Design review of a nanobody against a hemerythrin-like protein

The nanobody covers a patch of helices and neighbouring loops on a hemerythrin-like domain-containing protein from Texcoconibacillus texcoconensis. A loop near the target's N-terminus presents phenylalanines, alanines and prolines, while helical stretches from the middle and far end of the chain mix nonpolar side chains with polar and charged ones. All structures and binding effects described here are computed predictions, and none has been measured.

Target sequence: MMQEQPSCFSAFAEPPTTYCTALRQLLDEHPLLREQMEAFQRTSLDVKKDIEEGRDGKTNMVRLHEQLQSFVTDIDPHSEREEGVLFPMMANYIGREGGPIAVMEYEHDQAKRHLALFFEEVEQKSIAELPKEAILKLANYANVVYTTLTDHFAKEEQILFPMAEKMLTDEEKESLQQKIAEIV

Starting nanobody: EVQLVESGGGLVQPGGSLRLSCAASGRISDFSQMGWYRQAPGKGRELVAGILVSFDFTGYADSVKGRFTISRDNAKNTLYLQMNSLRPEDTAVYYCAFREQRSVTSSGELKRYWGQGTLVTVSS

Folding the sequences together gives this model.
Amino acid sequence: MMQEQPSCFSAFAEPPTTYCTALRQLLDEHPLLREQMEAFQRTSLDVKKDIEEGRDGKTNMVRLHEQLQSFVTDIDPHSEREEGVLFPMMANYIGREGGPIAVMEYEHDQAKRHLALFFEEVEQKSIAELPKEAILKLANYANVVYTTLTDHFAKEEQILFPMAEKMLTDEEKESLQQKIAEIV
Amino acid sequence: EVQLVESGGGLVQPGGSLRLSCAASGRISDFSQMGWYRQAPGKGRELVAGILVSFDFTGYADSVKGRFTISRDNAKNTLYLQMNSLRPEDTAVYYCAFREQRSVTSSGELKRYWGQGTLVTVSS
């Protein structure tokens, strides 16, 4: 018997009380990533405050760089589990263009782009050699990553993961679990 | 607490049009989801059209796609449903419903608010 294909209307149903192992894993990865995001956001604001108060901001920029290096180590496999496995599975039900999956992929791209811009600048030149305007620009890149990903996590937690729990079959949930386990 | 008041229902002939409004006492930009539901006599309440605010995405039930349009006006705190090419089977009490937007740091169940309903009768 073919199952009826669910629609994006599943987002308007009652949220699930339980999640399959794979979605529980993705949800459980968020708290530590959120802690890292709050930390580098505070450091980025400290950089801006340094510049506003006539300091060069370079000590805090070194700290921000270290925080973002650690963050990338944790966010990259999380994002790959979503982009490489979860989002394609969901796109089979609700489409890839013009809807929720397109928004999620755009936000991943925006975060990756701003992280890449940050690292390209600090890896081409020593932070000690950067002018204050470049220091401010780097702090702004980190702020964009923060605002993009905090909004992104909220959409996943409140809408996308509930949709996935309701729309994926048990076989798809098992496949999701196996495939995300291969991404380290 | 947030109150939702629907208006714009009435009696209309098949092929006619109506525009439903849902006025909210709070800011509608504070909600993650908005929708129009309907309940025909003897049937359950069904989702007709919805907005996923964070995705800027609208969705429609197959039975109304192409005929109904959901929209919102944040300045007036109002959700609309434009209903064209109405059919007798569209006869129902129409309700608007809004679901809270969860803050990034909060947990717990998101409240959903319902209006009182507005009757639409499509009859020749």

Residues are numbered sequentially along each chain, with no antibody numbering scheme. Every change is in the binder, and each mutant is compared with the parent sequence, meaning the best design up to that point.

The first mutant, G50L, S54A and F57Q in CDR2, is predicted to bind worse. In the starting binder, Gly50 grazes target Phe12, Ser54 lies against target Lys155, and Phe57 covers target Cys8, Gly99 and Pro100. The mutant cannot be placed reliably, so its contacts are unknown. A polar glutamine may be a poor substitute for a ring on that nonpolar patch, but the three effects cannot be separated. The starting design remains the parent sequence.

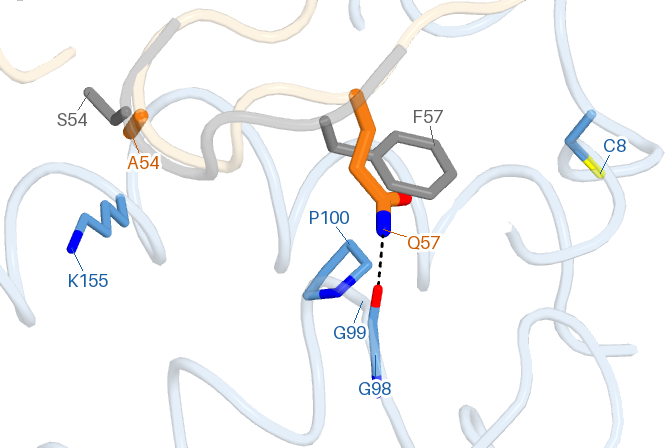
F57Q and S54A beside target Cys8, Gly99, Pro100 and Lys155, with old side chains gray, new ones orange and target residues blue. These views use one predicted model apiece and draw its polar contacts as dashes; the text goes by what most predictions agree on, which may be fewer bonds.

Combining F31Y in CDR1 with L110F and R112T in CDR3 gives a mutant predicted to bind far better. Neither Phe31 nor Leu110 of the binder has a stable partner. Tyr31, with its added hydroxyl, hydrogen bonds to target Asp151 and lies along Ala154, Lys155 and Gln158 on the same helix. Binder Phe110 meets target Pro15, Gln158 and Pro162, where the prolines offer good surfaces for an aromatic ring.

Binder Thr112 gives up the arginine's hydrogen bond to the backbone of target Phe12, and binder Gln33 switches its backbone partner from target Ala11 to Gln158. The two newly engaged rings probably outweigh the losses, though neither is tested alone. All three changes are carried forward.

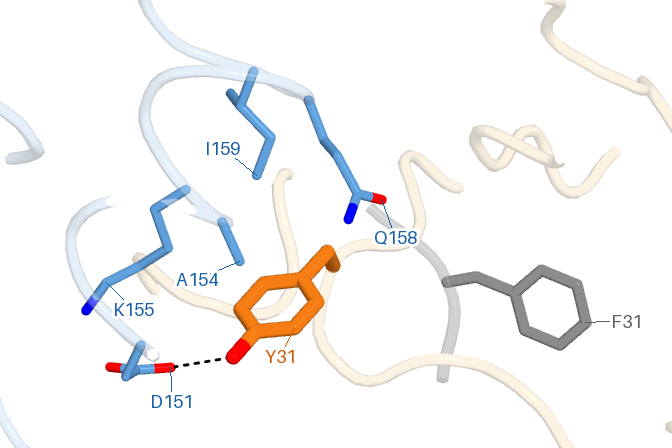
F31Y beside target Asp151, Ala154, Lys155 and Gln158, with the old binder overlaid on the new pose.

With F57Y and G59F in CDR2, the nanobody is predicted to bind better. Binder Tyr57 keeps the contacts with target Gly99 and Pro100 and also reaches Cys8. Where binder Gly59 only brushes that cysteine, Phe59 rests against target Cys8, Phe9 and Phe12. Binder Arg99 also gains a hydrogen bond to the backbone of target Ala11. Fuller coverage of the nonpolar loop may account for the gain, and both changes enter the parent sequence.

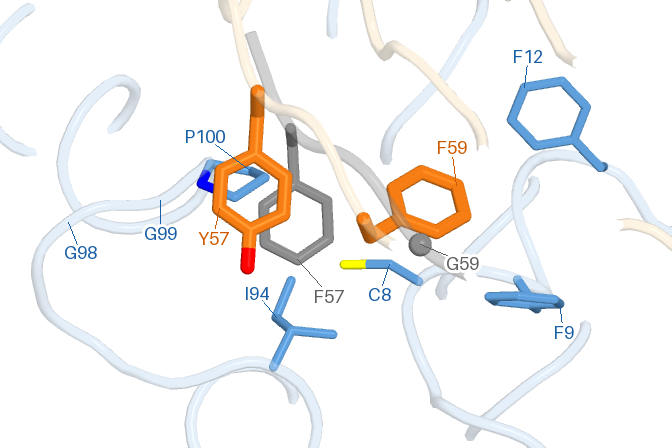
F57Y and G59F with target Cys8, Phe9, Phe12, Gly99 and Pro100.

The Y31G and F110T mutant is predicted to bind far worse. Binder Gly31 loses the tyrosine's hydrogen bond and helix packing, leaving a marginal contact with target Ile159. Binder Thr110 no longer holds target Pro15 or Pro162. Both replacements appear too small to span the distance that the rings cover, and neither is kept.

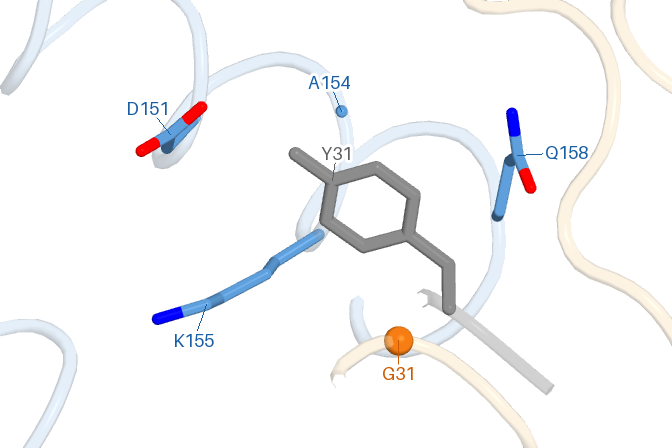
Y31G opposite target Asp151, Ala154, Lys155 and Gln158.

G35E in CDR1, together with G50L and Y57F, yields a design predicted to bind much worse. Binder Glu35, like the glycine, hardly reaches target Phe12, while Leu50 now presses against it. Binder Phe57 keeps target Gly99 and Pro100 but loses Cys8. The nanobody moves, and its Tyr31 loses the bond to target Asp151 and the packing with Ala154 and Lys155. Added bulk or charge near target Phe12 may displace the binder, so a new contact need not be a gain. The parent sequence stands.

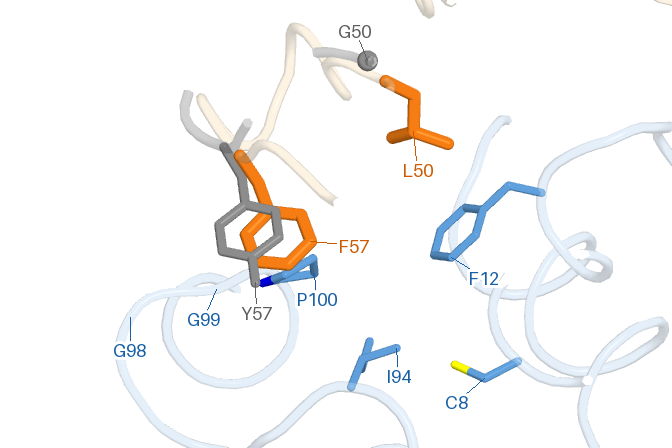
Y57F and G50L near target Cys8, Phe12, Gly99 and Pro100.

The CDR1 mutant Q33V and M34K is predicted to bind better. Binder Val33 sacrifices the glutamine's hydrogen bond to the backbone of target Gln158, but keeps target Phe12 and adds Ile159. A compact hydrophobic side chain plausibly suits the space between these nonpolar residues. Binder Lys34 loses the methionine's faint contact with target Phe12. Elsewhere, binder Tyr31 regains packing with target Asp151, and binder Asp62 comes against the like-charged target Glu4. Both changes are retained.

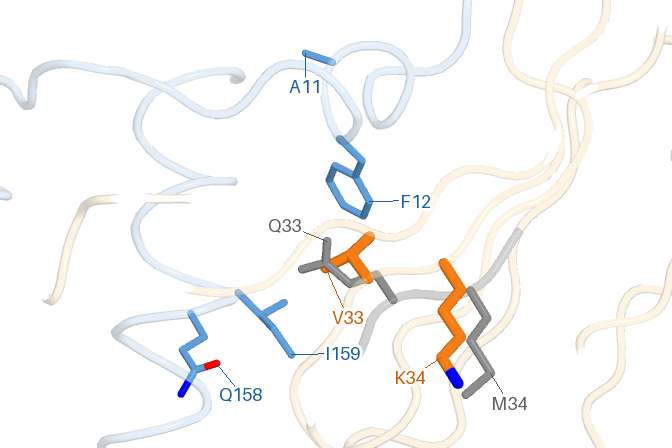
Q33V and M34K with target Ala11, Phe12, Gln158 and Ile159.

Introducing V33A, S54H and F110M produces a mutant predicted to bind far worse. Binder Ala33 keeps target Phe12 but falls short of Ile159, and binder Met110 keeps target Gln158 but loses both prolines. Binder His54 touches target Lys155 as serine does, while binder Tyr31 parts from target Asp151 and Ala154. Thinner packing at several sites is the likely cost, and the changes are dropped.

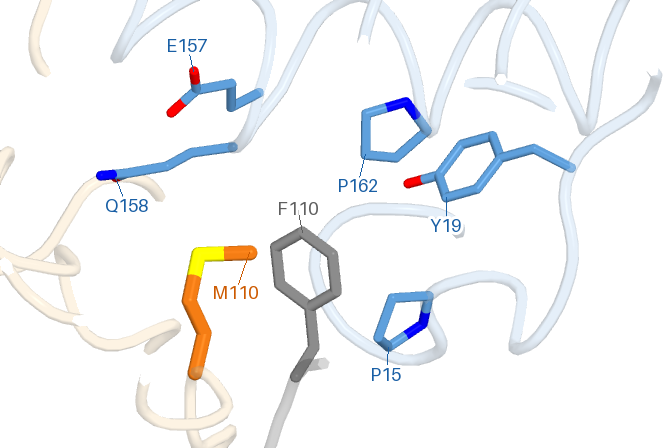
F110M among target Pro15, Tyr19, Gln158 and Pro162.

Carrying F55W in CDR2 and F110I, the binder is predicted to bind worse. Its Phe55 occupies a pocket formed by target Pro100, Val103, Met104, Lys155 and Ile159. Trp55 keeps these, adds target Leu160 and hydrogen bonds to the backbone of Pro100. Binder Ile110, however, holds only target Pro15, losing Gln158 and Pro162, and the nanobody sits differently. Either the missing ring or the larger pocket residue could be responsible, and neither change is adopted.

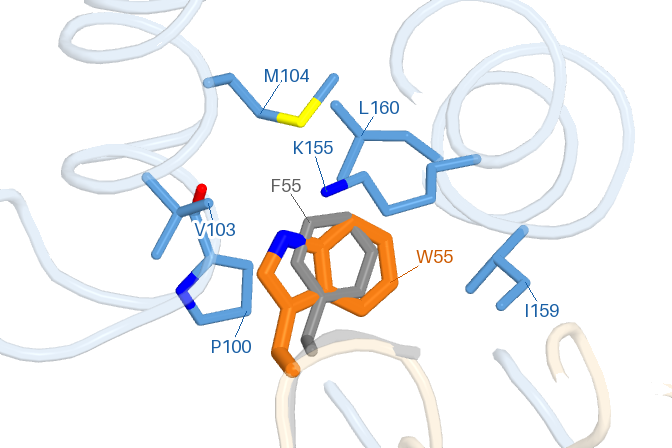
F55W among target Pro100, Val103, Met104, Lys155, Ile159 and Leu160.

The mutant with S54D and the CDR3 change G108S is predicted to bind worse. Binder Asp54 lies against target Lys155 as serine does, with no salt bridge seen despite their opposite charges. Binder Ser108 loses the glycine's slight contact with target Pro16 and Tyr19. The binding position changes, and binder Tyr31 leaves target Asp151 and Ala154, which may matter more than either local difference. The parent sequence is unchanged.

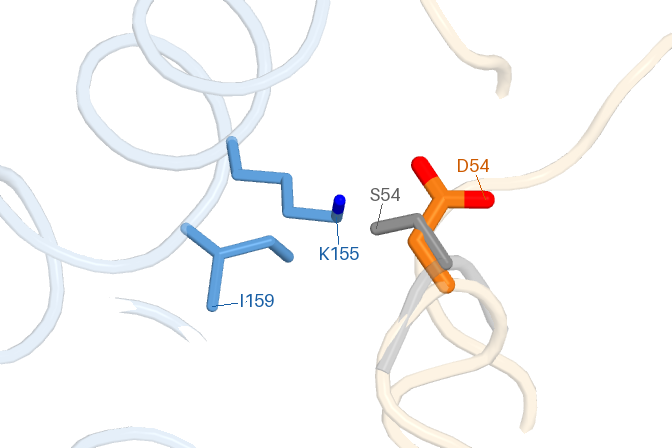
S54D beside target Lys155 and Ile159.

Pairing L52Y with F59S in CDR2 gives a design predicted to bind far worse. In the parent sequence, Leu52 touches target Phe12 and Ile159, and Phe59 touches target Phe9 and Phe12. No dependable complex emerges for the mutant. Tyrosine may crowd the leucine's site, and serine removes nonpolar surface, but their shares of the loss are unknown. Both are set aside.

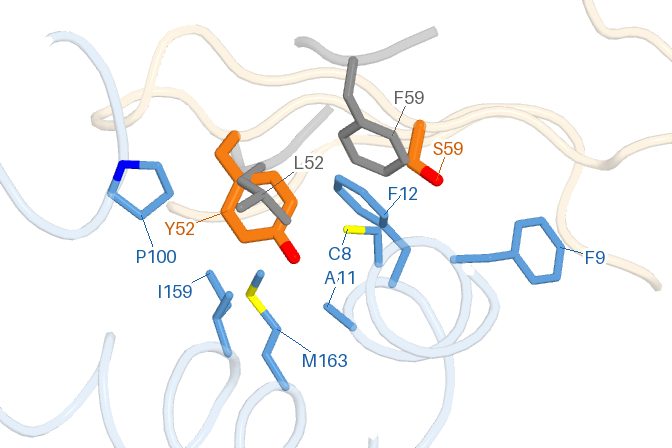
L52Y and F59S with target Phe9, Phe12, Ile159 and Met163.

With Y31M, F59W and F110M, the nanobody is predicted to bind much worse. Its placement is too uncertain to assign contacts. Methionine cannot reproduce the hydroxyl bond from binder Tyr31 to target Asp151, or the flat face that binder Phe110 offers the target prolines. Tryptophan also adds bulk beside target Phe9 and Phe12. Any of these could contribute, and none is carried forward.

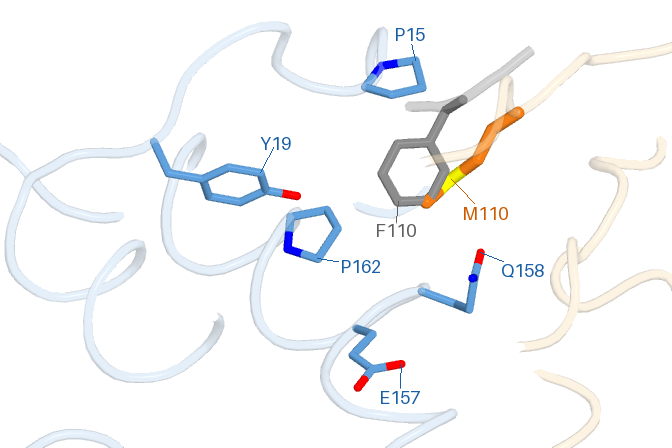
F110M near target Pro15, Glu157, Gln158 and Pro162.

The F55I and T112R mutant is predicted to bind far worse, and its position on the target is unresolved. Isoleucine is hydrophobic but may not fill the Phe55 site around target Val103 and Met104. Binder Thr112 by now touches target Ala13 and hydrogen bonds to its backbone, so restoring the long arginine could have its own cost. The parent sequence stays.

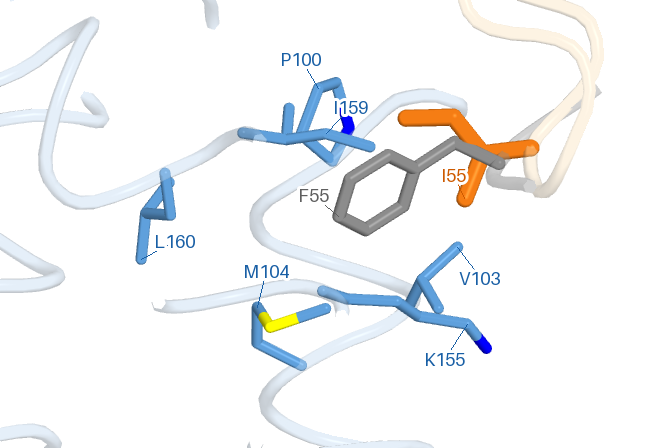
F55I with target Pro100, Val103, Met104, Lys155 and Ile159.

S29A in CDR1 plus F110V makes a mutant predicted to bind far worse. Binder Ala29 loses only a glancing contact with target Gln158, whereas Val110 loses the ring's contacts with target Pro15, Gln158 and Pro162. The nanobody resettles, separating its Tyr31 from target Asp151 and Ala154. Valine's short reach seems the likelier cause, and both changes are discarded.

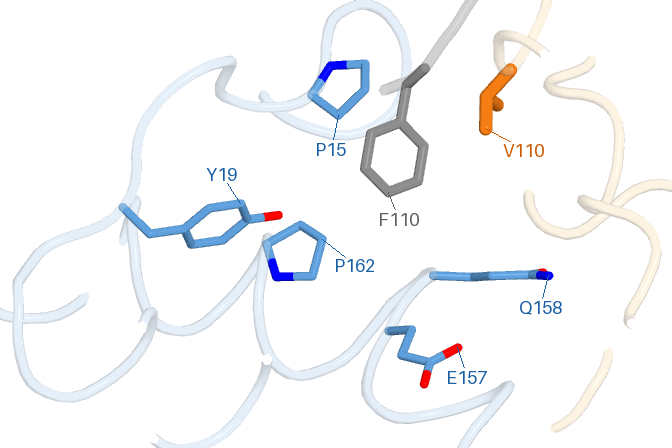
F110V beside target Pro15, Tyr19, Gln158 and Pro162.

A mutant carrying D30K in CDR1 and Y57F is predicted to bind about as well as the parent sequence. Binder Lys30 forms a salt bridge with target Asp151, where Asp30 has no regular partner. Binder Phe57 covers target Gly99 and Pro100 just as tyrosine does, suggesting that the hydroxyl matters little. The salt bridge brings no evident benefit, perhaps because water competes for both charges. Neither change is kept.

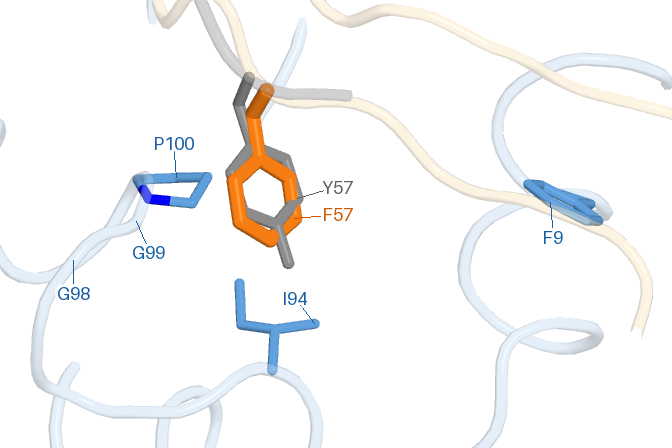
Y57F near target Phe9, Gly98, Gly99 and Pro100.

With F55S and the CDR3 change R99G, the design is predicted to bind far worse. Serine removes the ring that fills the target pocket. Glycine removes the arginine side chain, which in the parent sequence lies against target Phe12 and Pro15, with a hydrogen bond to the backbone of Phe12. The mutant has no trustworthy placement, plausibly because two supports disappear together, and it is not taken further.

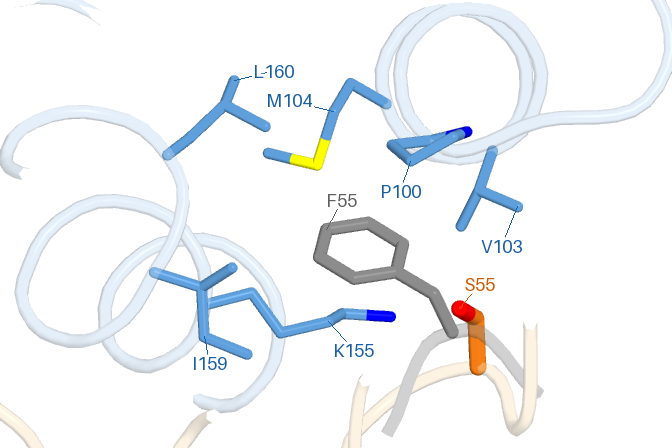
F55S overlaid on the earlier design's pose, with target Pro100, Val103, Met104 and Ile159.

The combination of F59G and the CDR3 change K111Y is predicted to bind better. Binder Gly59 gives up the ring's packing with target Phe9 and Phe12 and only skims Phe9. Neither lysine nor tyrosine at binder position 111 engages the target consistently, so the local contacts do not explain the gain. The benefit may be indirect: binder Val33 now reaches target Phe9, binder Ala97 meets target Phe12, and binder Arg99 hydrogen bonds to the backbone of target Gln158. Both changes join the parent sequence.

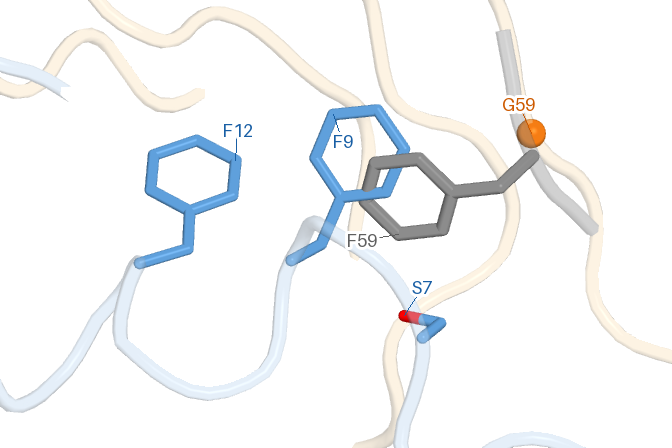
F59G beside target Ser7, Phe9 and Phe12.

S54A with Q101N in CDR3 leaves predicted binding about the same. Binder Ala54 still touches target Lys155, and the shorter Asn101 still reaches target Gln158. Elsewhere, gains and losses appear to balance: binder Phe55 adds target Leu160, for example, while binder Arg99 loses its bond to the backbone of target Ala11. The parent sequence is retained.

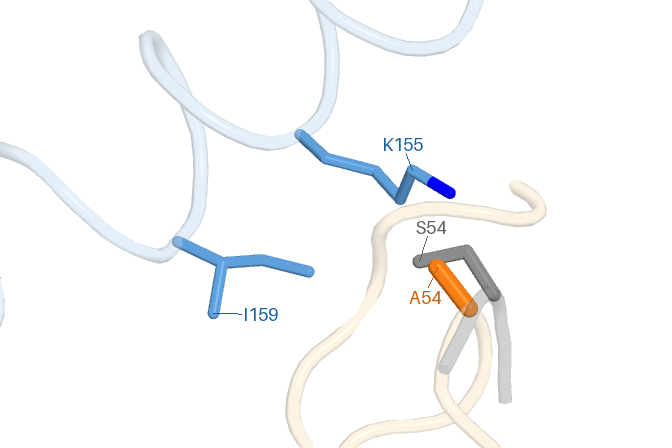
S54A next to target Lys155 and Ile159.

The S29D and K34S mutant is predicted to bind neither better nor worse. Before and after, binder position 29 merely grazes target Gln158, and position 34 is just as peripheral to target Phe9 and Phe12. This may explain why altered charges are tolerated here. Binder Thr112 gains a bond to the backbone of target Ala13 without evident benefit, and the changes are not adopted.

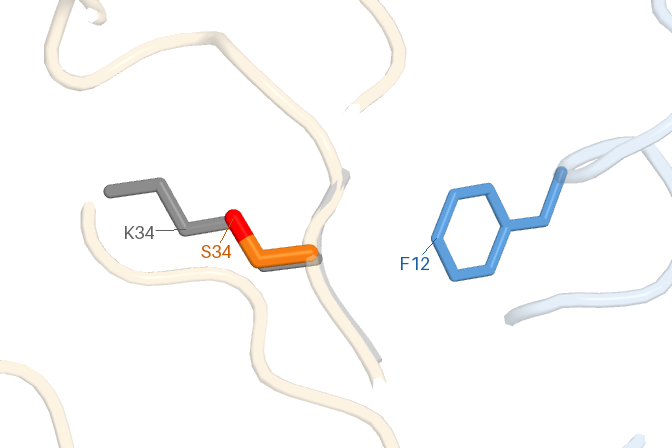
K34S near target Phe12.

The best design overall carries F31Y, Q33V, M34K, F57Y, L110F, K111Y and R112T, with position 59 back at its original glycine. It is predicted to bind far better than the starting nanobody, and its interface is modelled with confidence.

Final sequence: EVQLVESGGGLVQPGGSLRLSCAASGRISDYSVKGWYRQAPGKGRELVAGILVSFDYTGYADSVKGRFTISRDNAKNTLYLQMNSLRPEDTAVYYCAFREQRSVTSSGEFYTYWGQGTLVTVSS

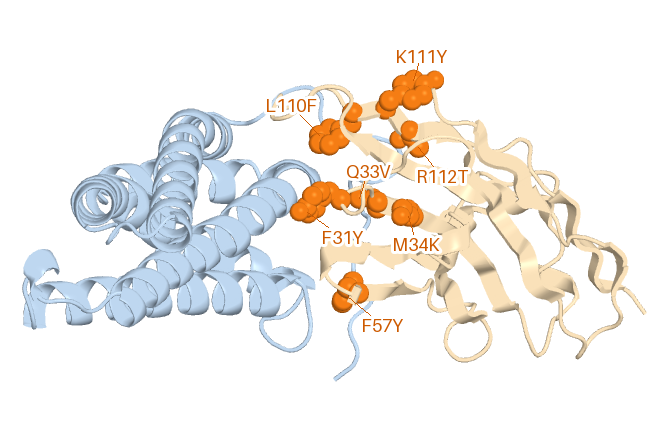
The whole final complex, with the target pale blue, the binder pale orange and side chains that differ from the start as orange spheres.

The predictions favor aromatic side chains at three binder sites: tyrosine at 31 to bond with target Asp151 and lie along its helix, phenylalanine at 55 for the pocket around target Val103, Met104 and Ile159, and phenylalanine at 110 to span target Pro15, Gln158 and Pro162. Because every mutant combines changes, these individual roles are inferences.

Around target Phe9, Phe12 and Ile159, the favored binder surface is nonpolar and closely fitted, using Val33, Leu52 and Ala97 with framework Tyr37 and Leu47. Binder Arg99 links the target's loop and helix through hydrogen bonds to their backbones, and either tyrosine or phenylalanine at 57 covers target Gly99 and Pro100. Binder position 54 accepts serine or alanine, 59 needs no ring, and 29, 30, 34 and 101 tolerate the replacements tried.

The predictions disfavor mutants that remove the rings at binder positions 31, 55 or 110, enlarge Gly35, Gly50 or Leu52, or put histidine or aspartate at 54. They also argue against accepting an extra local contact when it comes with binder Tyr31 pulling away from target Asp151.